Minibinder design against a DUF3316 domain-containing protein

The target was a DUF3316 domain-containing protein from uncultured Psychromonas sp.

Target sequence: MRMTTIKTALIASTMAILSTQAFASNTTTHQATRVVPTADMTSKAAAYDLAFDKLAILKTASPTELNNDLGRVAVNYPNSVELNDGAYITVAEKMNANGNTVYTGLVNVSVTFDMAD

Starting binder sequence: DREVEVIVERNEDGFTITVYLDPNRKTTIDVERSDSDPTLIVFLPEDYTLRIVVDKATDDVVVTLFDPNGNVVAVTKGNASRGKVRFKFKLKRA

A model of the two together, with the target as the first chain:
Amino acid sequence: MRMTTIKTALIASTMAILSTQAFASNTTTHQATRVVPTADMTSKAAAYDLAFDKLAILKTASPTELNNDLGRVAVNYPNSVELNDGAYITVAEKMNANGNTVYTGLVNVSVTFDMAD
Amino acid sequence: DREVEVIVERNEDGFTITVYLDPNRKTTIDVERSDSDPTLIVFLPEDYTLRIVVDKATDDVVVTLFDPNGNVVAVTKGNASRGKVRFKFKLKRA
């Protein structure tokens, strides 16, 4: 007579599953807009090129670098800063102190970040 | 595919340009008639780019869509003299 018995320990060891409730968060998510001007240029094309380069830098920045570049929008959670889609570039025409027409690139961005309640 | 909508609305002071990145996300750009160059470069998801040019004398609006490599993939014309004009584009996901 042959008897083969396989015993498997079935004890669920994870009573912690019943304690895995979501913790209440003491943060809220906010958005802000910023306008980052370029140096003045003597042509619109050059002003657009500088603005494009500035935006490229912002897109590759780390969250904390982005926060610093945009005037420290996030105080408590500088690593939470993210650049939103929909950035845009315009060029402002103005007159310098010598009476010459100059052009400033304006990089318009928005960011999402967290704040402590 | 992602759908982007551009609405150009004429005002007494100029134009309001609204770009919907999706139904819940938008950016709004106010352009005054005194601005010397009503050309906007708007950066979209998936590295697409819009160029929006408004002719202040005619209220003509030209919207050009560029792919991530800088190639023109759409050019759409409209006119806002009756109040507003609307454009729709589809972006391919990378």
């Amino acid at each position: 007579m042959r008897m083969t018995t396989i015993k498997t320990a079935l004890i669920a060891s994870t009573m912690a599953i019943l304690s895995t409730q979501a913790f209440a968060s003491n943060t809220t998510t906010h958005q802000a807009t910023r306008v980052v001007p370029t140096a003045d240029m003597t042509s619109k094309a050059a002003a657009y090129d500088l603005a494009f380069d500035k935006l490229a830098i912002l897109k590759t920045a780390s969250p904390t670098e982005l926060n610093n570049d945009l005037g420290r929008v996030a105080v408590n959670y500088p690593n939470s800063v993210e650049l939103n889609d929909g950035a845009y570039i315009t060029v402002a025409e103005k007159m310098n102190a010598n009476g010459n027409t100059v052009y400033t690139g304006l990089v318009n961005v928005s960011v999402t970040f967290d704040m402590a309640d | 595919d992602r759908e982007v909508e551009v609405i150009v609305e004429r005002n007494e002071d100029g134009f309001t340009i609204t770009v919907y990145l999706d139904p819940n996300r938008k950016t709004t750009i106010d352009v005054e008639r005194s601005d010397s160059d009503p050309t906007l470069i708007v950066f979209l998801p998936e590295d697409y780019t819009l160029r929006i040019v408004v002719d202040k004398a005619t209220d003509d609006v030209v919207v050009t869509l560029f792919d991530p490599n800088g190639n023109v993939v759409a050019v759409t014309k409209g006119n806002a003299s009756r109040g507003k004009v609307r454009f729709k584009f589809k972006l391919k996901r990378a």

All structures here were computer models, and the effects on binding were predicted by evaluating their interfaces, with nothing measured.

1. T28V changed a residue in the binder's third strand that only grazed Y88 of the target. Predicted affinity rose, and the variant became the working design. The valine had no more contact with Y88 than the threonine had, but farther along the chain, binder D37 and T39 now packed against target Y48. Valine is nearly the same shape as threonine, with a methyl in place of the hydroxyl, and sits well in a strand. The benefit was probably indirect, perhaps a small adjustment in how the binder's sheet met the target.

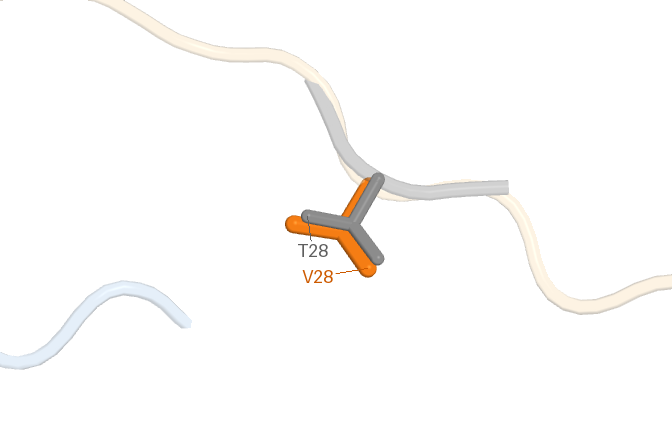
T28V, with the old side chain in gray and the new one in orange; target residues are blue in these close-ups, though none is near enough to appear here. The close-ups each come from a single predicted structure, whose polar contacts are dashed; a bond that most other predictions lack is treated as absent in the text.

2. I29F altered the next residue in that strand, where the binder's isoleucine packed against the ring of target Y88. Predicted affinity fell sharply, and the mutation was dropped. The variant could not be placed on the target with any confidence, so there were no new contacts to inspect. Phenylalanine is longer and flatter than isoleucine, and it may not have fitted the space between the binder's sheet and Y88.

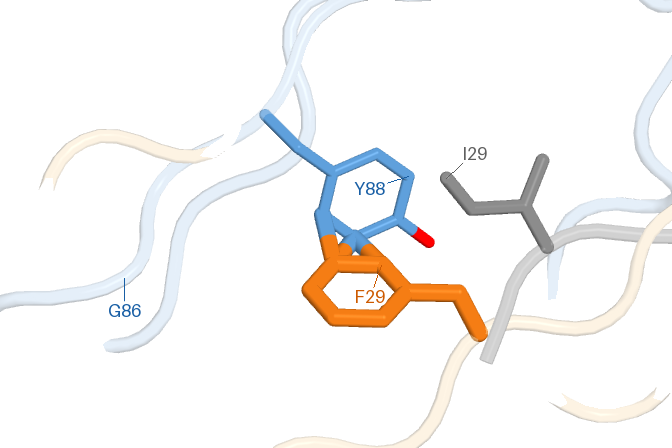
Binder mutation I29F, shown with target G86 and Y88.

3. T39E lay at the start of the binder's fourth strand, where the threonine packed on Y48, in a target helix, and made a backbone hydrogen bond to it. The mutation was predicted to improve binding and joined T28V in the working design. Glutamate kept both interactions. Elsewhere, binder R25 gained packing against target D85, while binder S36 stopped packing on target E93 and binder D37 lost its packing and hydrogen bond with Y48. This exchange did not clearly explain the gain. A negative charge might have suited the neighborhood of target K44, but no salt bridge from E39 was seen.

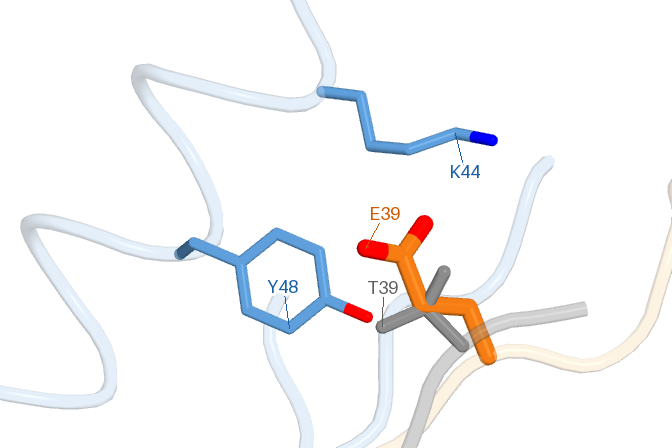
Binder mutation T39E beside target K44 and Y48.

4. F43S replaced a phenylalanine farther along the binder's fourth strand. Its ring packed on target F52 and L55, from the helix, and on A87 and I89, from the neighboring strand, while its backbone was hydrogen-bonded to the backbone of target G86 and A87. The mutation was predicted to impair binding severely and was not kept. No reliable bound arrangement emerged. Serine can make the same backbone bonds in principle, but it is too small and polar to cover that hydrophobic patch, which suggested that the strand pairing needed the support of side-chain packing.

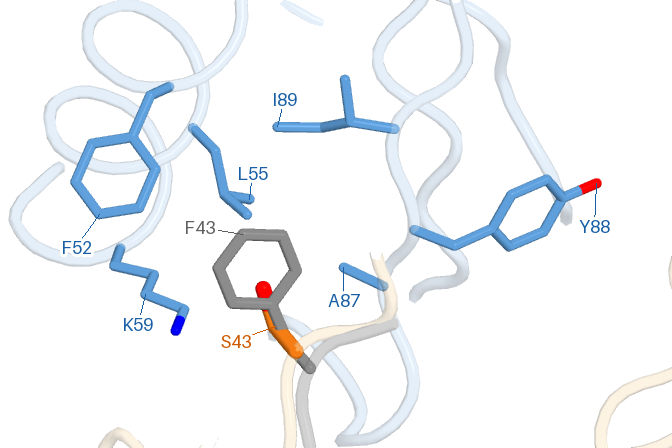
F43S laid onto the working design's pose, with target F52, L55, K59, A87, Y88 and I89.

5. L40S changed a leucine in the same binder strand that made only glancing contact with target Y48, Y88, I89 and T90. Predicted affinity dropped steeply, and the leucine stayed. The model gave no convincing position for this variant on the target. Such light contacts hardly accounted for so large a loss. More likely, the leucine helped hold the binder's fourth strand in the shape needed for pairing, a job that a small polar side chain would do poorly.

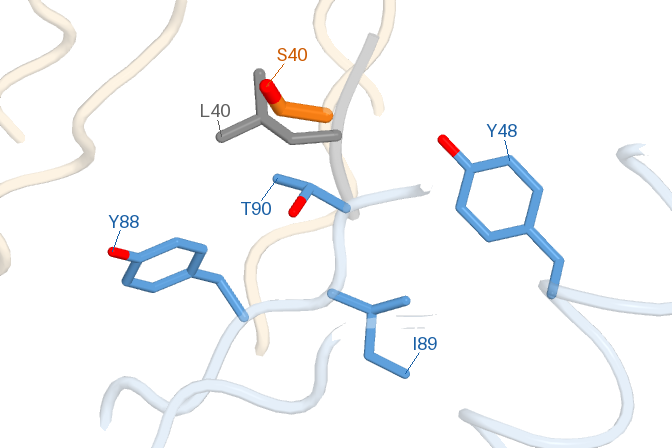
L40S superimposed on the working design's pose, near target Y48, Y88, I89 and T90.

6. F43Y added a hydroxyl to the binder ring that lay against target F52, L55, A87 and I89. This was predicted to impair binding greatly, so the working design kept phenylalanine. The tyrosine packed on the same residues and preserved the backbone bonds to G86 and A87, and the only contact lost was the packing of binder R25 on target D85. The contacts therefore said little about the cause. One plausible cost was putting a hydroxyl into a mostly nonpolar site, where it would shed water without gaining a hydrogen-bond partner.

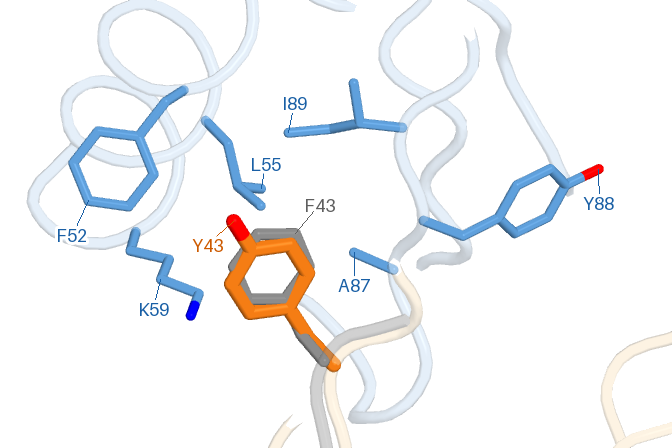
Binder mutation F43Y among target F52, L55, K59, A87, Y88 and I89.

7. I41F concerned a binder isoleucine that packed on target Y48 and shared a backbone hydrogen bond with target I89. Predicted affinity rose substantially, and the working design became T28V+T39E+I41F. The phenylalanine retained both interactions and also reached target F52, while binder E39 picked up a hydrogen bond to Y48. Side chains alternate along a strand, so positions 41 and 43 pointed the same way, toward the target helix. The larger ring probably filled space that isoleucine had left open, making a continuous aromatic cluster of binder F41 and F43 with target Y48 and F52.

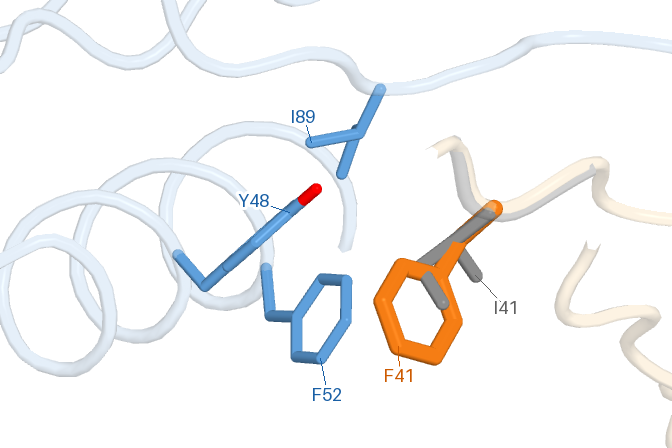
Binder mutation I41F, shown with target Y48, F52 and I89.

8. L40P put proline in place of the binder leucine that brushed target Y48, Y88, I89 and T90. The result was a large fall in predicted affinity, and the variant was set aside. As with serine here, the binding mode was left unresolved. Proline lacks a backbone amide hydrogen and restricts the chain's angles, so it could have distorted the strand immediately before F41. Both substitutions were consistent with L40 supporting the structure of the binding strand.

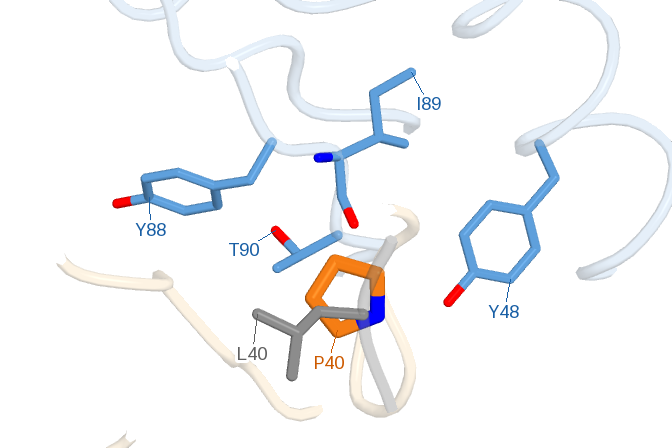
L40P laid onto the working design's pose, with target Y48, Y88, I89 and T90.

9. D47E lengthened an acidic side chain in the binder's fifth strand, where the aspartate was in marginal contact with target K59. Predicted affinity fell a long way, and the mutation was discarded. The glutamate had no consistent contact with the target, and the binder shifted from its earlier position. The charge was the same, so the extra length or flexibility may have disturbed the local geometry, although losing so faint a contact did not in itself explain the result.

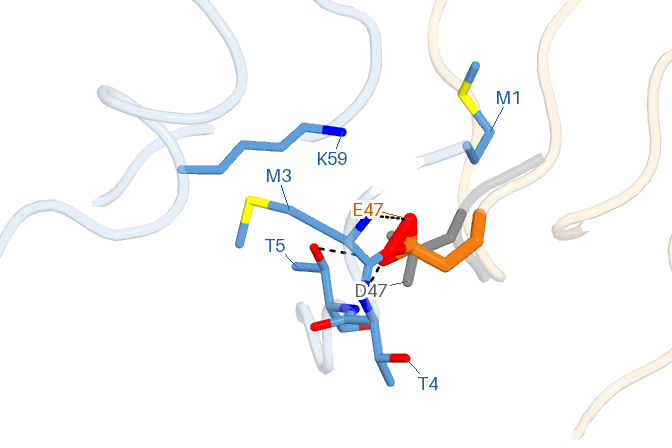
Binder mutation D47E, drawn with target M1, M3, T4, T5 and K59.

10. E32P introduced proline into the binder's third strand, at a glutamate with no persistent target contact. Predicted affinity was essentially unchanged, and the working design stayed as it was. The proline also lay clear of the target. Unlike position 40, this site was outside the strand that paired with the target, and the backbone here apparently accommodated the restriction.

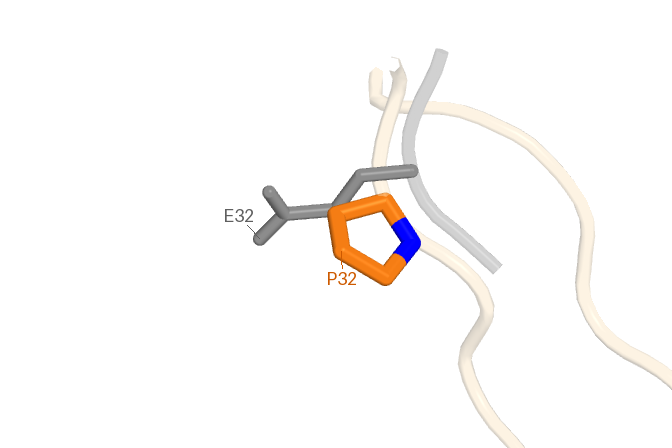
Binder mutation E32P, with no target residue close enough to draw.

11. A80M enlarged a binder loop residue that had no regular contact with the target. The mutation was predicted to impair binding markedly, and alanine was retained. Methionine did not engage the target either, but binder L21 lost its packing against target G86. The bulkier side chain may have crowded the binder's own fold and passed a distortion on to the interface, though the contacts offered little evidence for a mechanism.

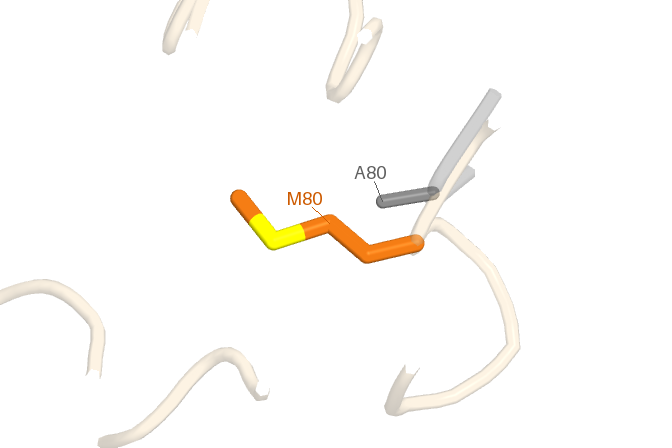
Binder mutation A80M, too far from the target for any of its residues to appear.

12. E12D shortened an acidic residue in another binder loop, also without lasting contact with the target. It made no appreciable difference to predicted binding and was not carried forward. The aspartate remained out of contact. Keeping the charge in a flexible part of the chain away from the interface presumably left the binding surface undisturbed.

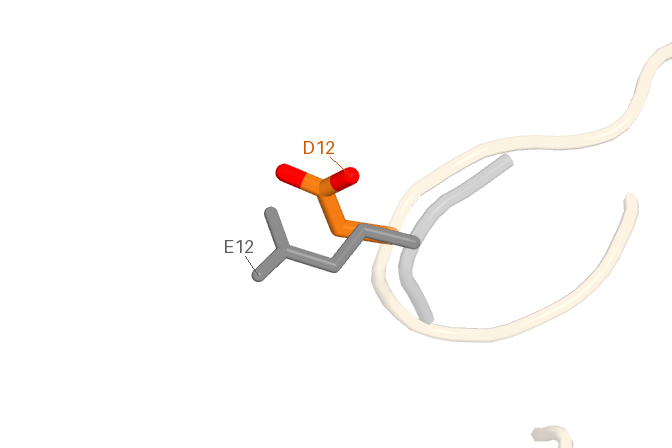
Binder mutation E12D, with no target residue within drawing range.

13. F43L exchanged the binder ring that packed on target F52, L55, A87 and I89 for an aliphatic side chain. Predicted affinity fell, though less than it had with serine or tyrosine, and F43 remained. Leucine preserved the backbone bonds and the packing on L55 and A87, but no longer reached F52 or I89. A new salt bridge between binder D47 and target K59 did not make up the difference. Taken together, the variants at position 43 suggested a site that needed both a wholly nonpolar side chain and the reach of a ring.

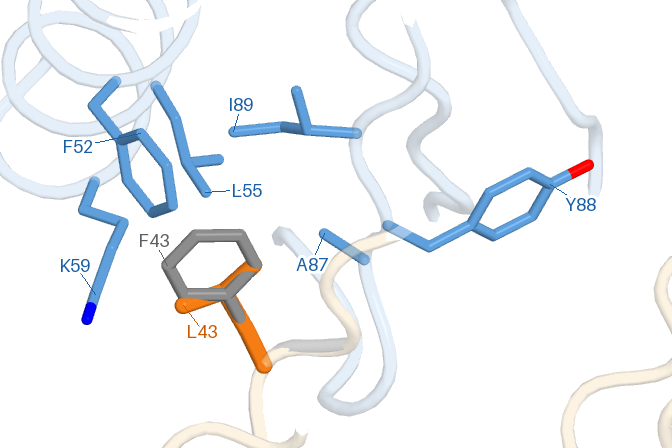
Binder mutation F43L among target F52, L55, K59, A87, Y88 and I89.

14. F41H substituted histidine for the binder phenylalanine that rested on target Y48 and F52 and paired through its backbone with I89. The mutation was predicted to impair binding and was not adopted. Histidine maintained all of those contacts, and binder L40 gained packing on target T90, but binder E39 lost a hydrogen bond to Y48. A flat ring evidently fitted the site. Being smaller and more polar, however, histidine probably gained less from burial against the target's aromatic residues.

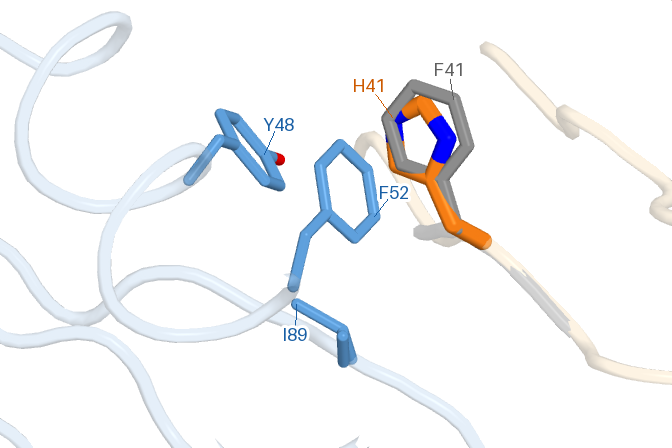
Binder mutation F41H beside target Y48, F52 and I89.

15. T27I altered a threonine in the binder's third strand that hydrogen-bonded to the backbone of target G86 and packed on Y88. Predicted affinity stayed about level, so the working design kept threonine. Isoleucine gave up the hydrogen bond and packed on both G86 and Y88. The added nonpolar contact may have roughly repaid the lost bond, leaving these two branched side chains about equally suitable.

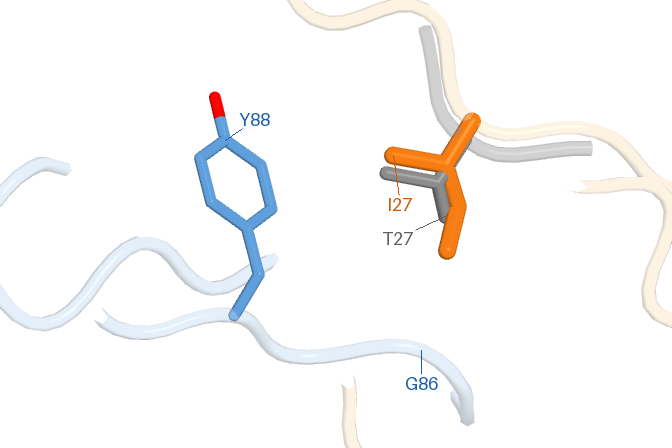
Binder mutation T27I, shown with target G86 and Y88.

16. L21K placed a positive charge in the binder's second strand, where leucine packed on target D85 and G86. Predicted affinity declined sharply, and the leucine was kept. Lysine still packed on both residues and added a hydrogen bond to the backbone of D85, but formed no salt bridge with its side chain. The contacts alone would not have suggested a loss. Partly burying a charge may have cost more than the new bond returned, particularly as binder R25 already supplied D85 with a positive partner.

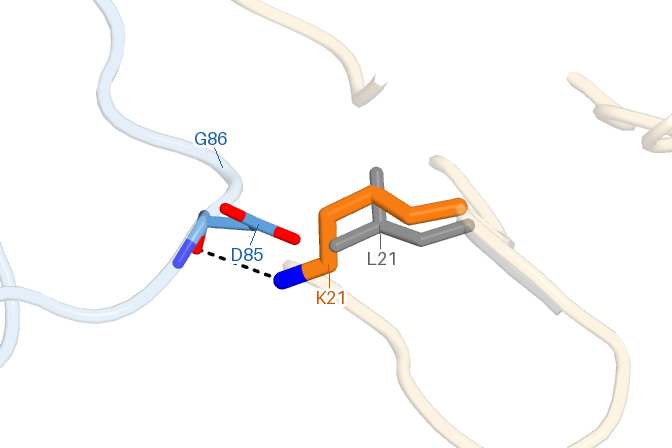
L21K with target D85 and G86, with the previous binder laid onto the variant's pose.

17. F41E put an acidic side chain in place of the binder ring that packed on target Y48 and F52. It was predicted to impair binding heavily and was rejected. The variant had no well-defined placement on the target. Glutamate would have removed the ring's packing and pressed a charge against a largely nonpolar surface. The order of predicted preference here, with phenylalanine ahead of isoleucine and histidine and far ahead of glutamate, pointed to a site that rewarded size and hydrophobicity together.

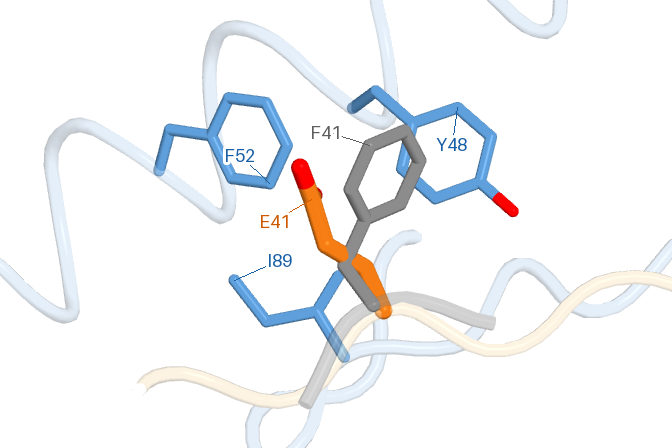
F41E superimposed on the working design's pose, with target Y48, F52 and I89.

The best design of the run was T28V+T39E+I41F. It had a confidently modelled interface and much higher predicted affinity than the starting binder, with the largest step coming from I41F.

Final binder sequence: DREVEVIVERNEDGFTITVYLDPNRKTVIDVERSDSDPELFVFLPEDYTLRIVVDKATDDVVVTLFDPNGNVVAVTKGNASRGKVRFKFKLKRA

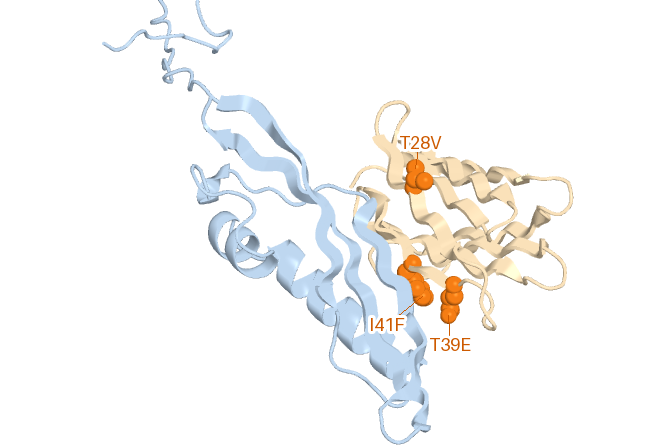
The whole final complex, with the target in pale blue, the binder in pale orange and the side chains that differ from the start as orange spheres.

For this target, the predictions favored a binder strand that paired with the backbone at target G86, A87 and I89 and presented nonpolar rings to the adjacent helix. Binder positions 41 and 43 carried that interface, and phenylalanine was the best residue tried at each, with F41 against target Y48 and F52, and F43 against target F52, L55, A87 and I89. Around this core, binder E39 packed on and hydrogen-bonded to target Y48, while binder I29, V42 and T27 covered target Y88, with isoleucine serving about as well at 27. Binder L21, R25 and P45 surrounded target D85, and R25 provided a salt bridge. Valine was preferred to threonine at binder position 28 despite its minimal contact.

The predictions argued against smaller, polar or charged side chains at binder positions 41 and 43, including even the hydroxyl of tyrosine at 43, and against a ring at 29 or lysine at 21. They also favored keeping binder L40, D47 and A80, where substitutions were costly even though the original side chains touched the target lightly or not at all.